Mutating a nanobody against a Bacteroidota arsenate reductase

The target is an arsenate reductase from Bacteroidota, possibly a single domain of it: MLTIYGIKNCDTMKKAFQWLEAKKIPYSFHNYKEAGIDKKTLDLWLKHFPTDKLINTKGTTYRALPDADKATIGNKAKAIQLMMARPSLIKRPVWDFGNGTFYLGWNQEELEGMI

The starting binder is a 126-residue nanobody: QVQLVESGGGLVQPGGSLRLSCAASGSISSDYNNGWYRQAPGKQRELVAHITFFDITNYADSVKGRFTISRDNAKNTVYLQMNSLKPEDTAVYYCNEGDKGIYRPFSGGGNPDDSWGQGTQVTVSS

Computed backbone of the complex, before any changes:
Amino acid sequence: MLTIYGIKNCDTMKKAFQWLEAKKIPYSFHNYKEAGIDKKTLDLWLKHFPTDKLINTKGTTYRALPDADKATIGNKAKAIQLMMARPSLIKRPVWDFGNGTFYLGWNQEELEGMI
Amino acid sequence: QVQLVESGGGLVQPGGSLRLSCAASGSISSDYNNGWYRQAPGKQRELVAHITFFDITNYADSVKGRFTISRDNAKNTVYLQMNSLKPEDTAVYYCNEGDKGIYRPFSGGGNPDDSWGQGTQVTVSS
């Protein structure tokens, strides 16, 4: 089953849900702000996406980090700790297709080939 | 499991309007999908309208442009505004609530494992 990770108040998330619902594709939504994210899940994602792809360095949550924390994002263990503490750092959507295939972000043409 | 109670059904002439309400004993929120279904005598229950996580709405073709689903989280209530009613809209109308965070497509008579109300009768007759 397809699982979509992210937050509700995001235009990209809305586009993703509208697209999936128009295609009648079932999905589960994991809301970072409600449920957080655990280390096991982040370890799995980091096999597919490096930390500099997974962390949203252009967002307000990242810009608000202390400089000491920003300096640690190159360290995998420290990056995981930051993302668990502040899930809004994580780019969205994260797409888990349930078969070991993942996608990060929104590109309708690329996603058409994956469903 | 939340308890759901429908109200607002009744007898109405063709071309008339009704508003159905579905009151929940627990929370109705944007984290859940809610729907209205109907069952006419001798027919299978069918989806009428569905409202999802981002308040994305979907309607059966037979009711598009006539019916509107909406949700008021502060009152724990889902509504179905039914306009331009026709005799073929005669049915028992049920509301439901799905599992938190799960979208299932519009199909069939709905998931039996969802929370379901007891139904309200709508009769459209001259």

The site on the target includes helical residues Phe17, Gln18, Glu21 and Glu34, strand residues Ser28 and Phe29, and loop residues Lys8 and Lys24 through Tyr27. Both chains are numbered sequentially, with no antibody numbering scheme. Nothing here is measured in a lab: structures and outcomes alike are computed. Each round mutates the running best nanobody and is compared with it.

Q: What does Ile56→Val do in CDR2, where the isoleucine rests against the target's Phe17, Gln18 and Glu21?

A: The design ranks far worse. Valine reaches only Gln18, and the binder's Thr52 loses its hydrogen bond to Glu21. Isoleucine's extra carbon probably lets it span this face of the helix.

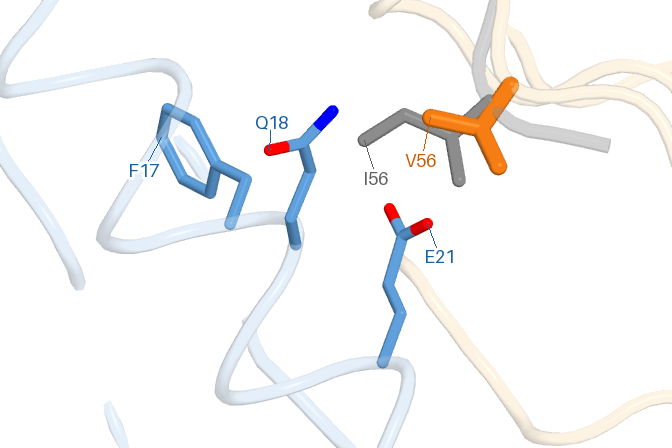
Ile56→Val beside target Phe17, Gln18 and Glu21, with the old side chain gray, the new one orange and target residues blue. These views use one predicted model apiece and draw its polar contacts as dashes; the text follows the consensus of the predictions, so the two can differ.

Q: In CDR3, Tyr103 touches the target's Glu21, Ile25 and Tyr27, and its backbone hydrogen-bonds to that of Tyr27. How does Tyr103→Asp fare?

A: Computed binding goes down sharply, and the nanobody cannot be placed reliably. Aspartate gives up the ring and would bring negative charge near Glu21, and either could be costly.

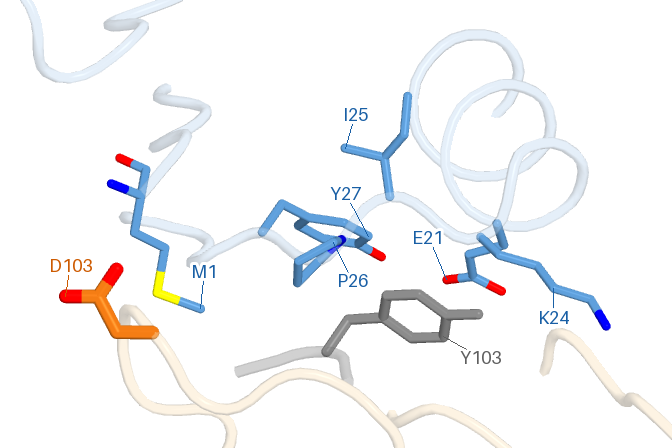
Tyr103→Asp, overlaid on the earlier pose, near target Glu21, Ile25 and Tyr27.

Q: Asn111, further along CDR3, has no consistent contact with the target. What comes of Asn111→Ser?

A: It ranks worse. Serine makes no lasting contact either. The bond from the binder's Thr52 to target Glu21 disappears, but the contacts offer no clear explanation.

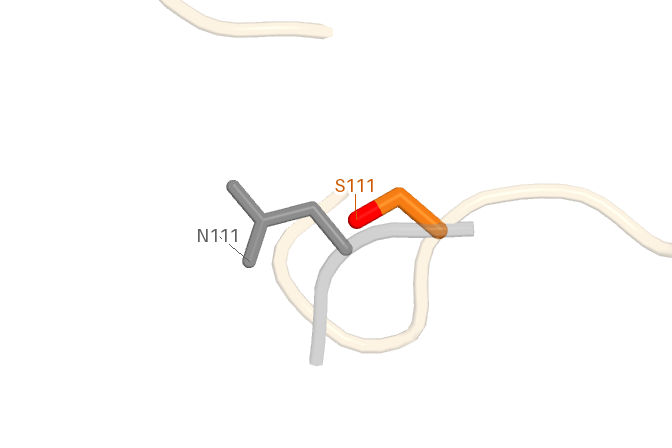
Asn111→Ser, with no target residue near enough to draw.

Q: Phe106 in CDR3 also lacks a stable partner on the target. What about Phe106→Pro?

A: Predicted binding is improved, and Pro106 joins the running best. Proline stays clear of the target too, so it may act by stiffening the loop. The binder's Phe54 loses touch with target Lys14, and the Thr52 bond to Glu21 goes again, suggesting that this bond alone does not decide the ranking.

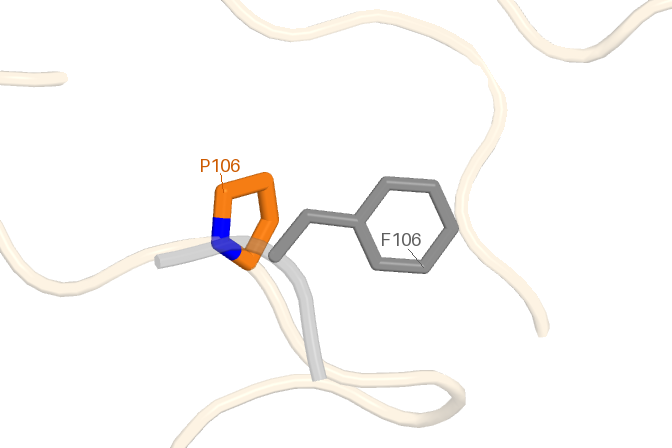
Phe106→Pro, with no target residue within drawing range.

Q: How does Tyr103→His compare, putting a smaller ring where tyrosine meets the target's Glu21, Ile25 and Tyr27?

A: It is predicted to bind much worse. Histidine keeps the backbone bond and packing with Tyr27 but misses Glu21 and Ile25. A smaller, more polar ring apparently covers too little of this patch.

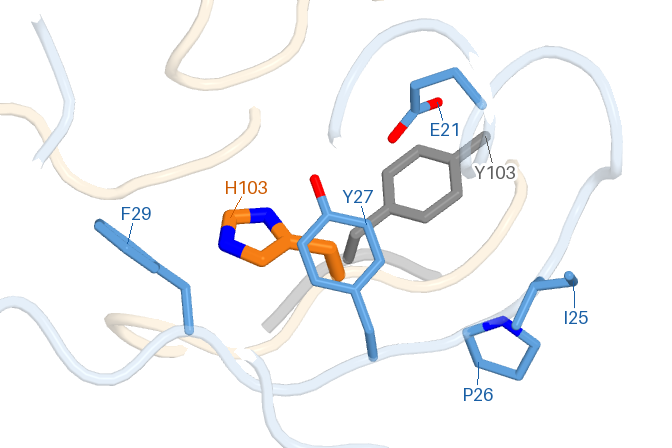
Tyr103→His among target Glu21, Ile25 and Tyr27.

Q: Gly101 in CDR3 makes a backbone-to-backbone hydrogen bond with the target's Phe29, while Ile102 only grazes Tyr27 and Ser28. What happens with Gly101→Leu/Ile102→Tyr?

A: The pair is predicted to be very damaging, leaving no dependable model of the complex. Added bulk might disturb the backbone pairing, though neither mutation can be singled out.

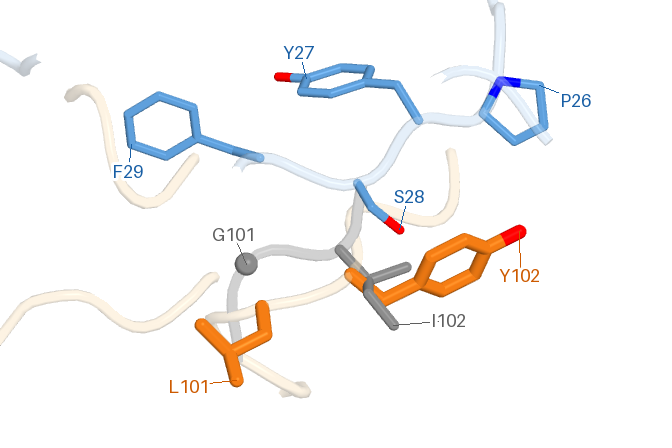
Gly101→Leu/Ile102→Tyr beside target Tyr27, Ser28 and Phe29.

Q: Asp31 in CDR1 forms a salt bridge with the target's Lys8 but sits near the like-charged Glu34. Phe54 in CDR2 lies against target Lys8, Phe17 and Phe29. Where does Asp31→Ser/Phe54→Arg land?

A: Far below the running best. Ser31 hydrogen-bonds to Glu34 but gives up the salt bridge, and Arg54 touches only Phe17. The binder's Phe53 gains Phe17, while its Ile56 loses both Phe17 and Gln18. The missing salt bridge, a positive charge near Lys8 or the lost packing could each contribute.

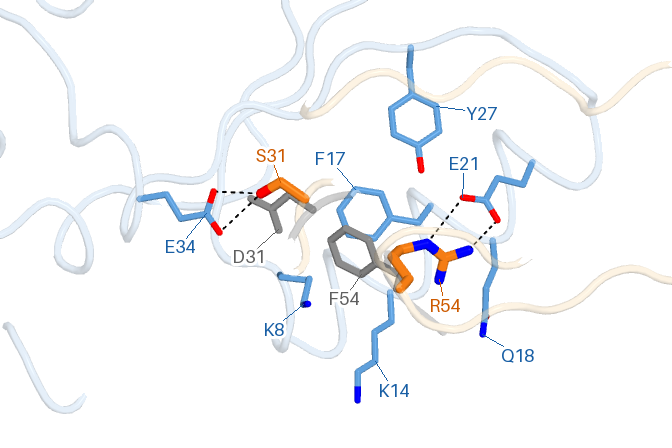
Asp31→Ser/Phe54→Arg with target Lys8, Phe17 and Glu34.

Q: Pro105 in CDR3 sits on the target's Lys24 and Pro26, next to the patch that Tyr103 covers. What is the effect of Tyr103→Met/Pro105→Tyr?

A: Predicted binding is greatly reduced. Met103 retains target Glu21 and Tyr27, including the backbone bond, but loses Ile25. Tyr105 touches Glu21, Lys24, Ile25 and Pro26 and hydrogen-bonds to the backbone of Leu20. These added contacts may not make up for losing the ring at 103 or proline's rigidity at 105.

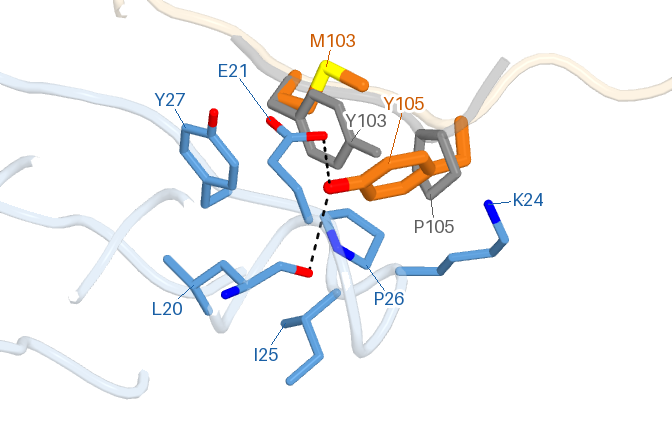
Tyr103→Met/Pro105→Tyr near target Leu20, Glu21, Ile25 and Tyr27.

Q: And Phe53→Pro/Pro105→Met, replacing a CDR2 ring that leans on the target's Tyr27 and Phe29 along with the proline on its Lys24 and Pro26?

A: This ranks far worse, with no trustworthy binding pose. It removes aromatic packing and changes the backbone's freedom in two loops, so several causes are plausible.

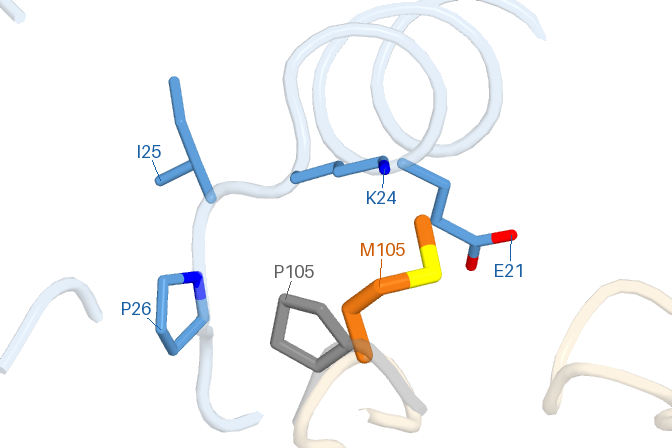
Pro105→Met, superimposed on the earlier pose, near target Lys24 and Pro26.

Q: Thr52 in CDR2 touches the target's Glu21, as does Tyr103. How does Thr52→Val/Tyr103→Val turn out?

A: Computed binding goes down. Val52 still contacts Glu21, whereas Val103 keeps only the packing and backbone bond with target Tyr27. The binder's Phe53 gains Phe17, and its Phe54 trades Phe29 for Lys14. Reduced coverage at 103 is a likely contributor, though the two effects cannot be separated.

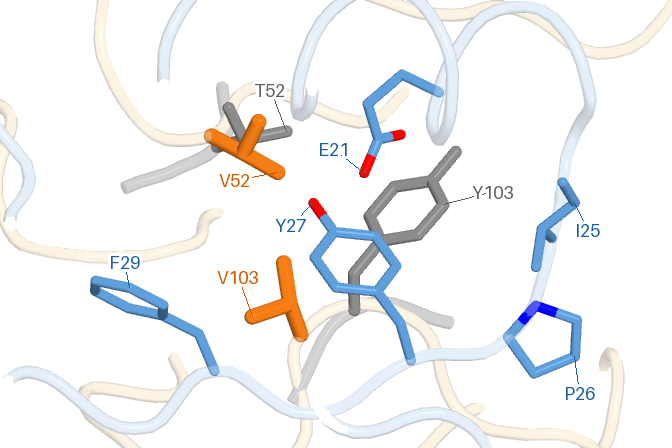
Thr52→Val/Tyr103→Val around target Glu21, Ile25 and Tyr27.

Q: What about Thr52→Tyr/Tyr103→Leu, at the same two neighbors of the target's Glu21?

A: The design is predicted to bind far worse, and its placement becomes uncertain. Tyrosine could crowd position 52, or leucine could fit poorly at 103.

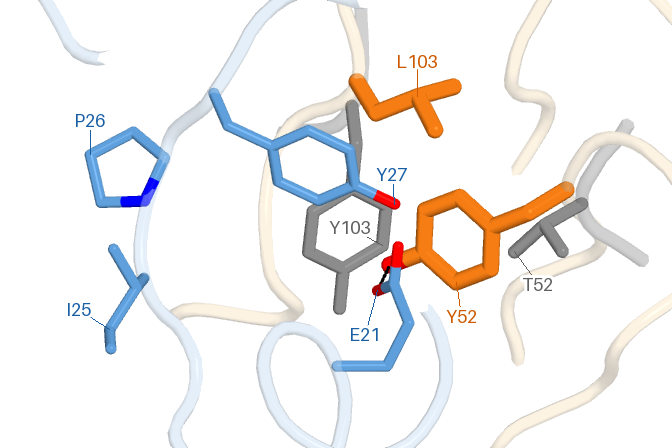
Thr52→Tyr/Tyr103→Leu near target Glu21, Ile25 and Tyr27.

Q: What does Tyr103→Leu do alone, in the spot bordered by the target's Glu21, Ile25 and Tyr27?

A: It also ranks far worse and yields no reliable pose. Leucine is therefore enough to produce such a drop, leaving the effect of Tyr52 unknown. Being hydrophobic does not seem sufficient at 103.

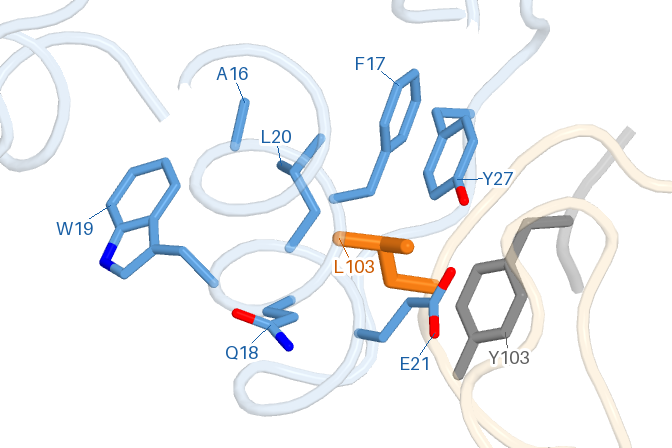
Tyr103→Leu, laid over the earlier pose, with target Phe17, Leu20, Glu21 and Tyr27.

Q: How does Tyr103→Lys fare, putting a positive charge where the ring touches the target's Glu21, Ile25 and Tyr27?

A: It is predicted to be strongly damaging. Lysine holds on to Tyr27 but forms no salt bridge with Glu21. The binder's CDR2 contacts also shuffle, with Thr52 losing Glu21 and Ile56 losing Phe17. A flexible chain seems a poor substitute for tyrosine's broad, flat surface.

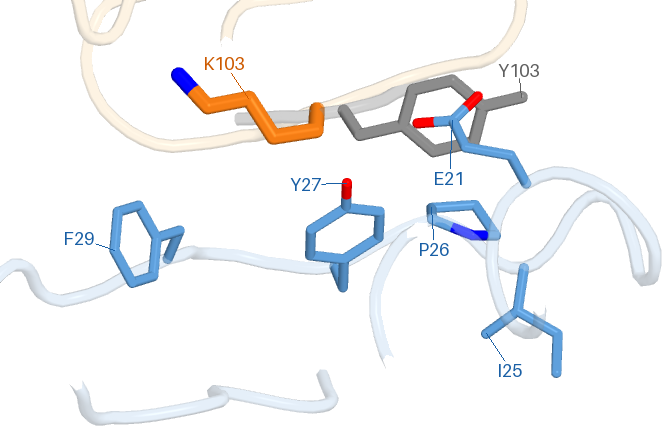
Tyr103→Lys beside target Glu21, Ile25 and Tyr27.

Q: Thr52 rests on the target's Glu21, and Phe54 on its Lys8, Phe17 and Phe29. What follows from Thr52→Ser/Phe54→Ser?

A: The design ranks better, and both serines enter the running best. Each hydrogen-bonds to Glu21, Ser54 still touches Phe17, and the binder's Phe53 now reaches Phe17 too. Small hydroxyl side chains probably suit the glutamate's carboxylate well enough to offset the lost ring, though the credit belongs to the pair.

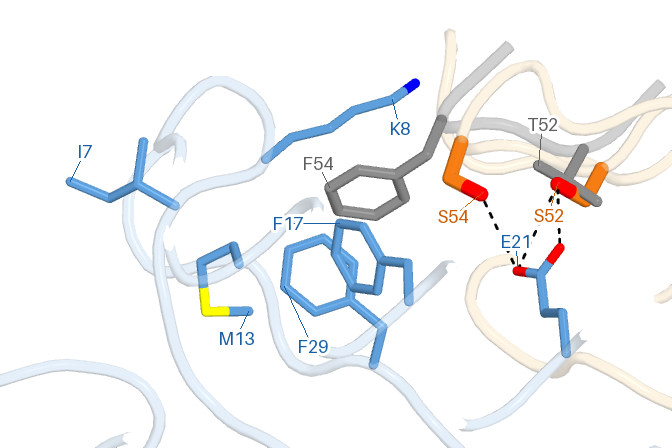
Thr52→Ser/Phe54→Ser with target Lys8, Phe17, Glu21 and Phe29.

Q: What happens with Gly101→Asn, where the glycine pairs its backbone with the target's Phe29?

A: It is predicted to be advantageous and is kept. Asparagine preserves the backbone bond and adds packing against Phe29, which may explain the gain. In CDR1, Ser30 loses a hydrogen bond to target Lys8, and Asp31 loses one to target Asn31. Position 101 evidently has room for a side chain, so the earlier Leu101/Tyr102 result is unlikely to reflect a strict need for glycine.

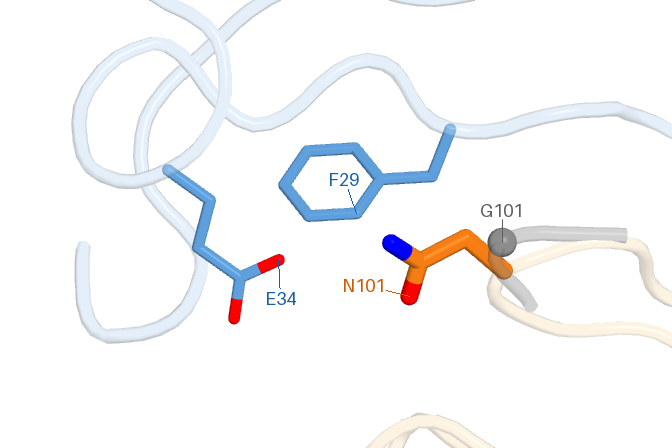
Gly101→Asn next to target Phe29 and Glu34.

The best design overall carries Thr52→Ser/Phe54→Ser/Gly101→Asn/Phe106→Pro. It ranks far better than the start, and its interface is predicted with confidence.

Its sequence is: QVQLVESGGGLVQPGGSLRLSCAASGSISSDYNNGWYRQAPGKQRELVAHISFSDITNYADSVKGRFTISRDNAKNTVYLQMNSLKPEDTAVYYCNEGDKNIYRPPSGGGNPDDSWGQGTQVTVSS

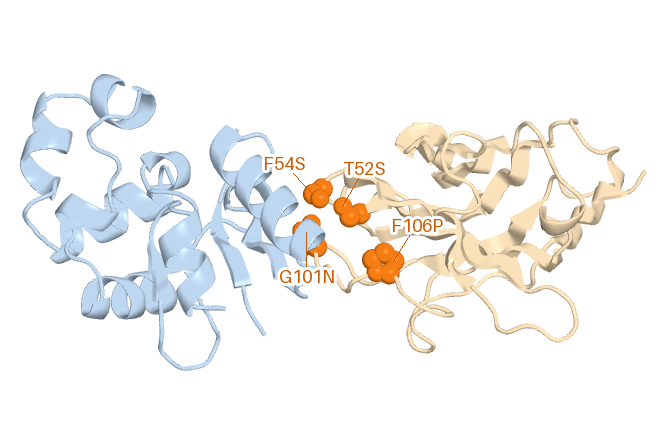
The final complex, with the target pale blue, the binder pale orange and the mutated side chains as orange spheres.

So what does this target want from a binder? The predictions favor a CDR3 that pairs its backbone with the target's Tyr27 and Phe29, through binder positions 103 and 101. Tyrosine is the clear preference at 103, where it also covers Glu21 and Ile25, and asparagine suits 101. They also favor proline at 106, away from the interface. Pro105 remains against target Lys24 and Pro26, although its replacements were only tried alongside other mutations.

In CDR2, the predictions favor serines at 52 and 54 together, bonding to the target's Glu21, and isoleucine at 56 across the helix. Phe53 lies among target Phe17, Tyr27 and Phe29. The binder's Asp31 and Lys100 supply salt bridges to target Lys8 and Glu34 respectively, though neither was tested alone.

The changes to avoid, by these predictions, are shortening Ile56 to valine, swapping Asn111 for serine, and adding bulk at 101 and 102 together. Above all, they argue against replacing Tyr103: every design that does so ranks worse, whether the substitute is charged, aliphatic or a smaller ring.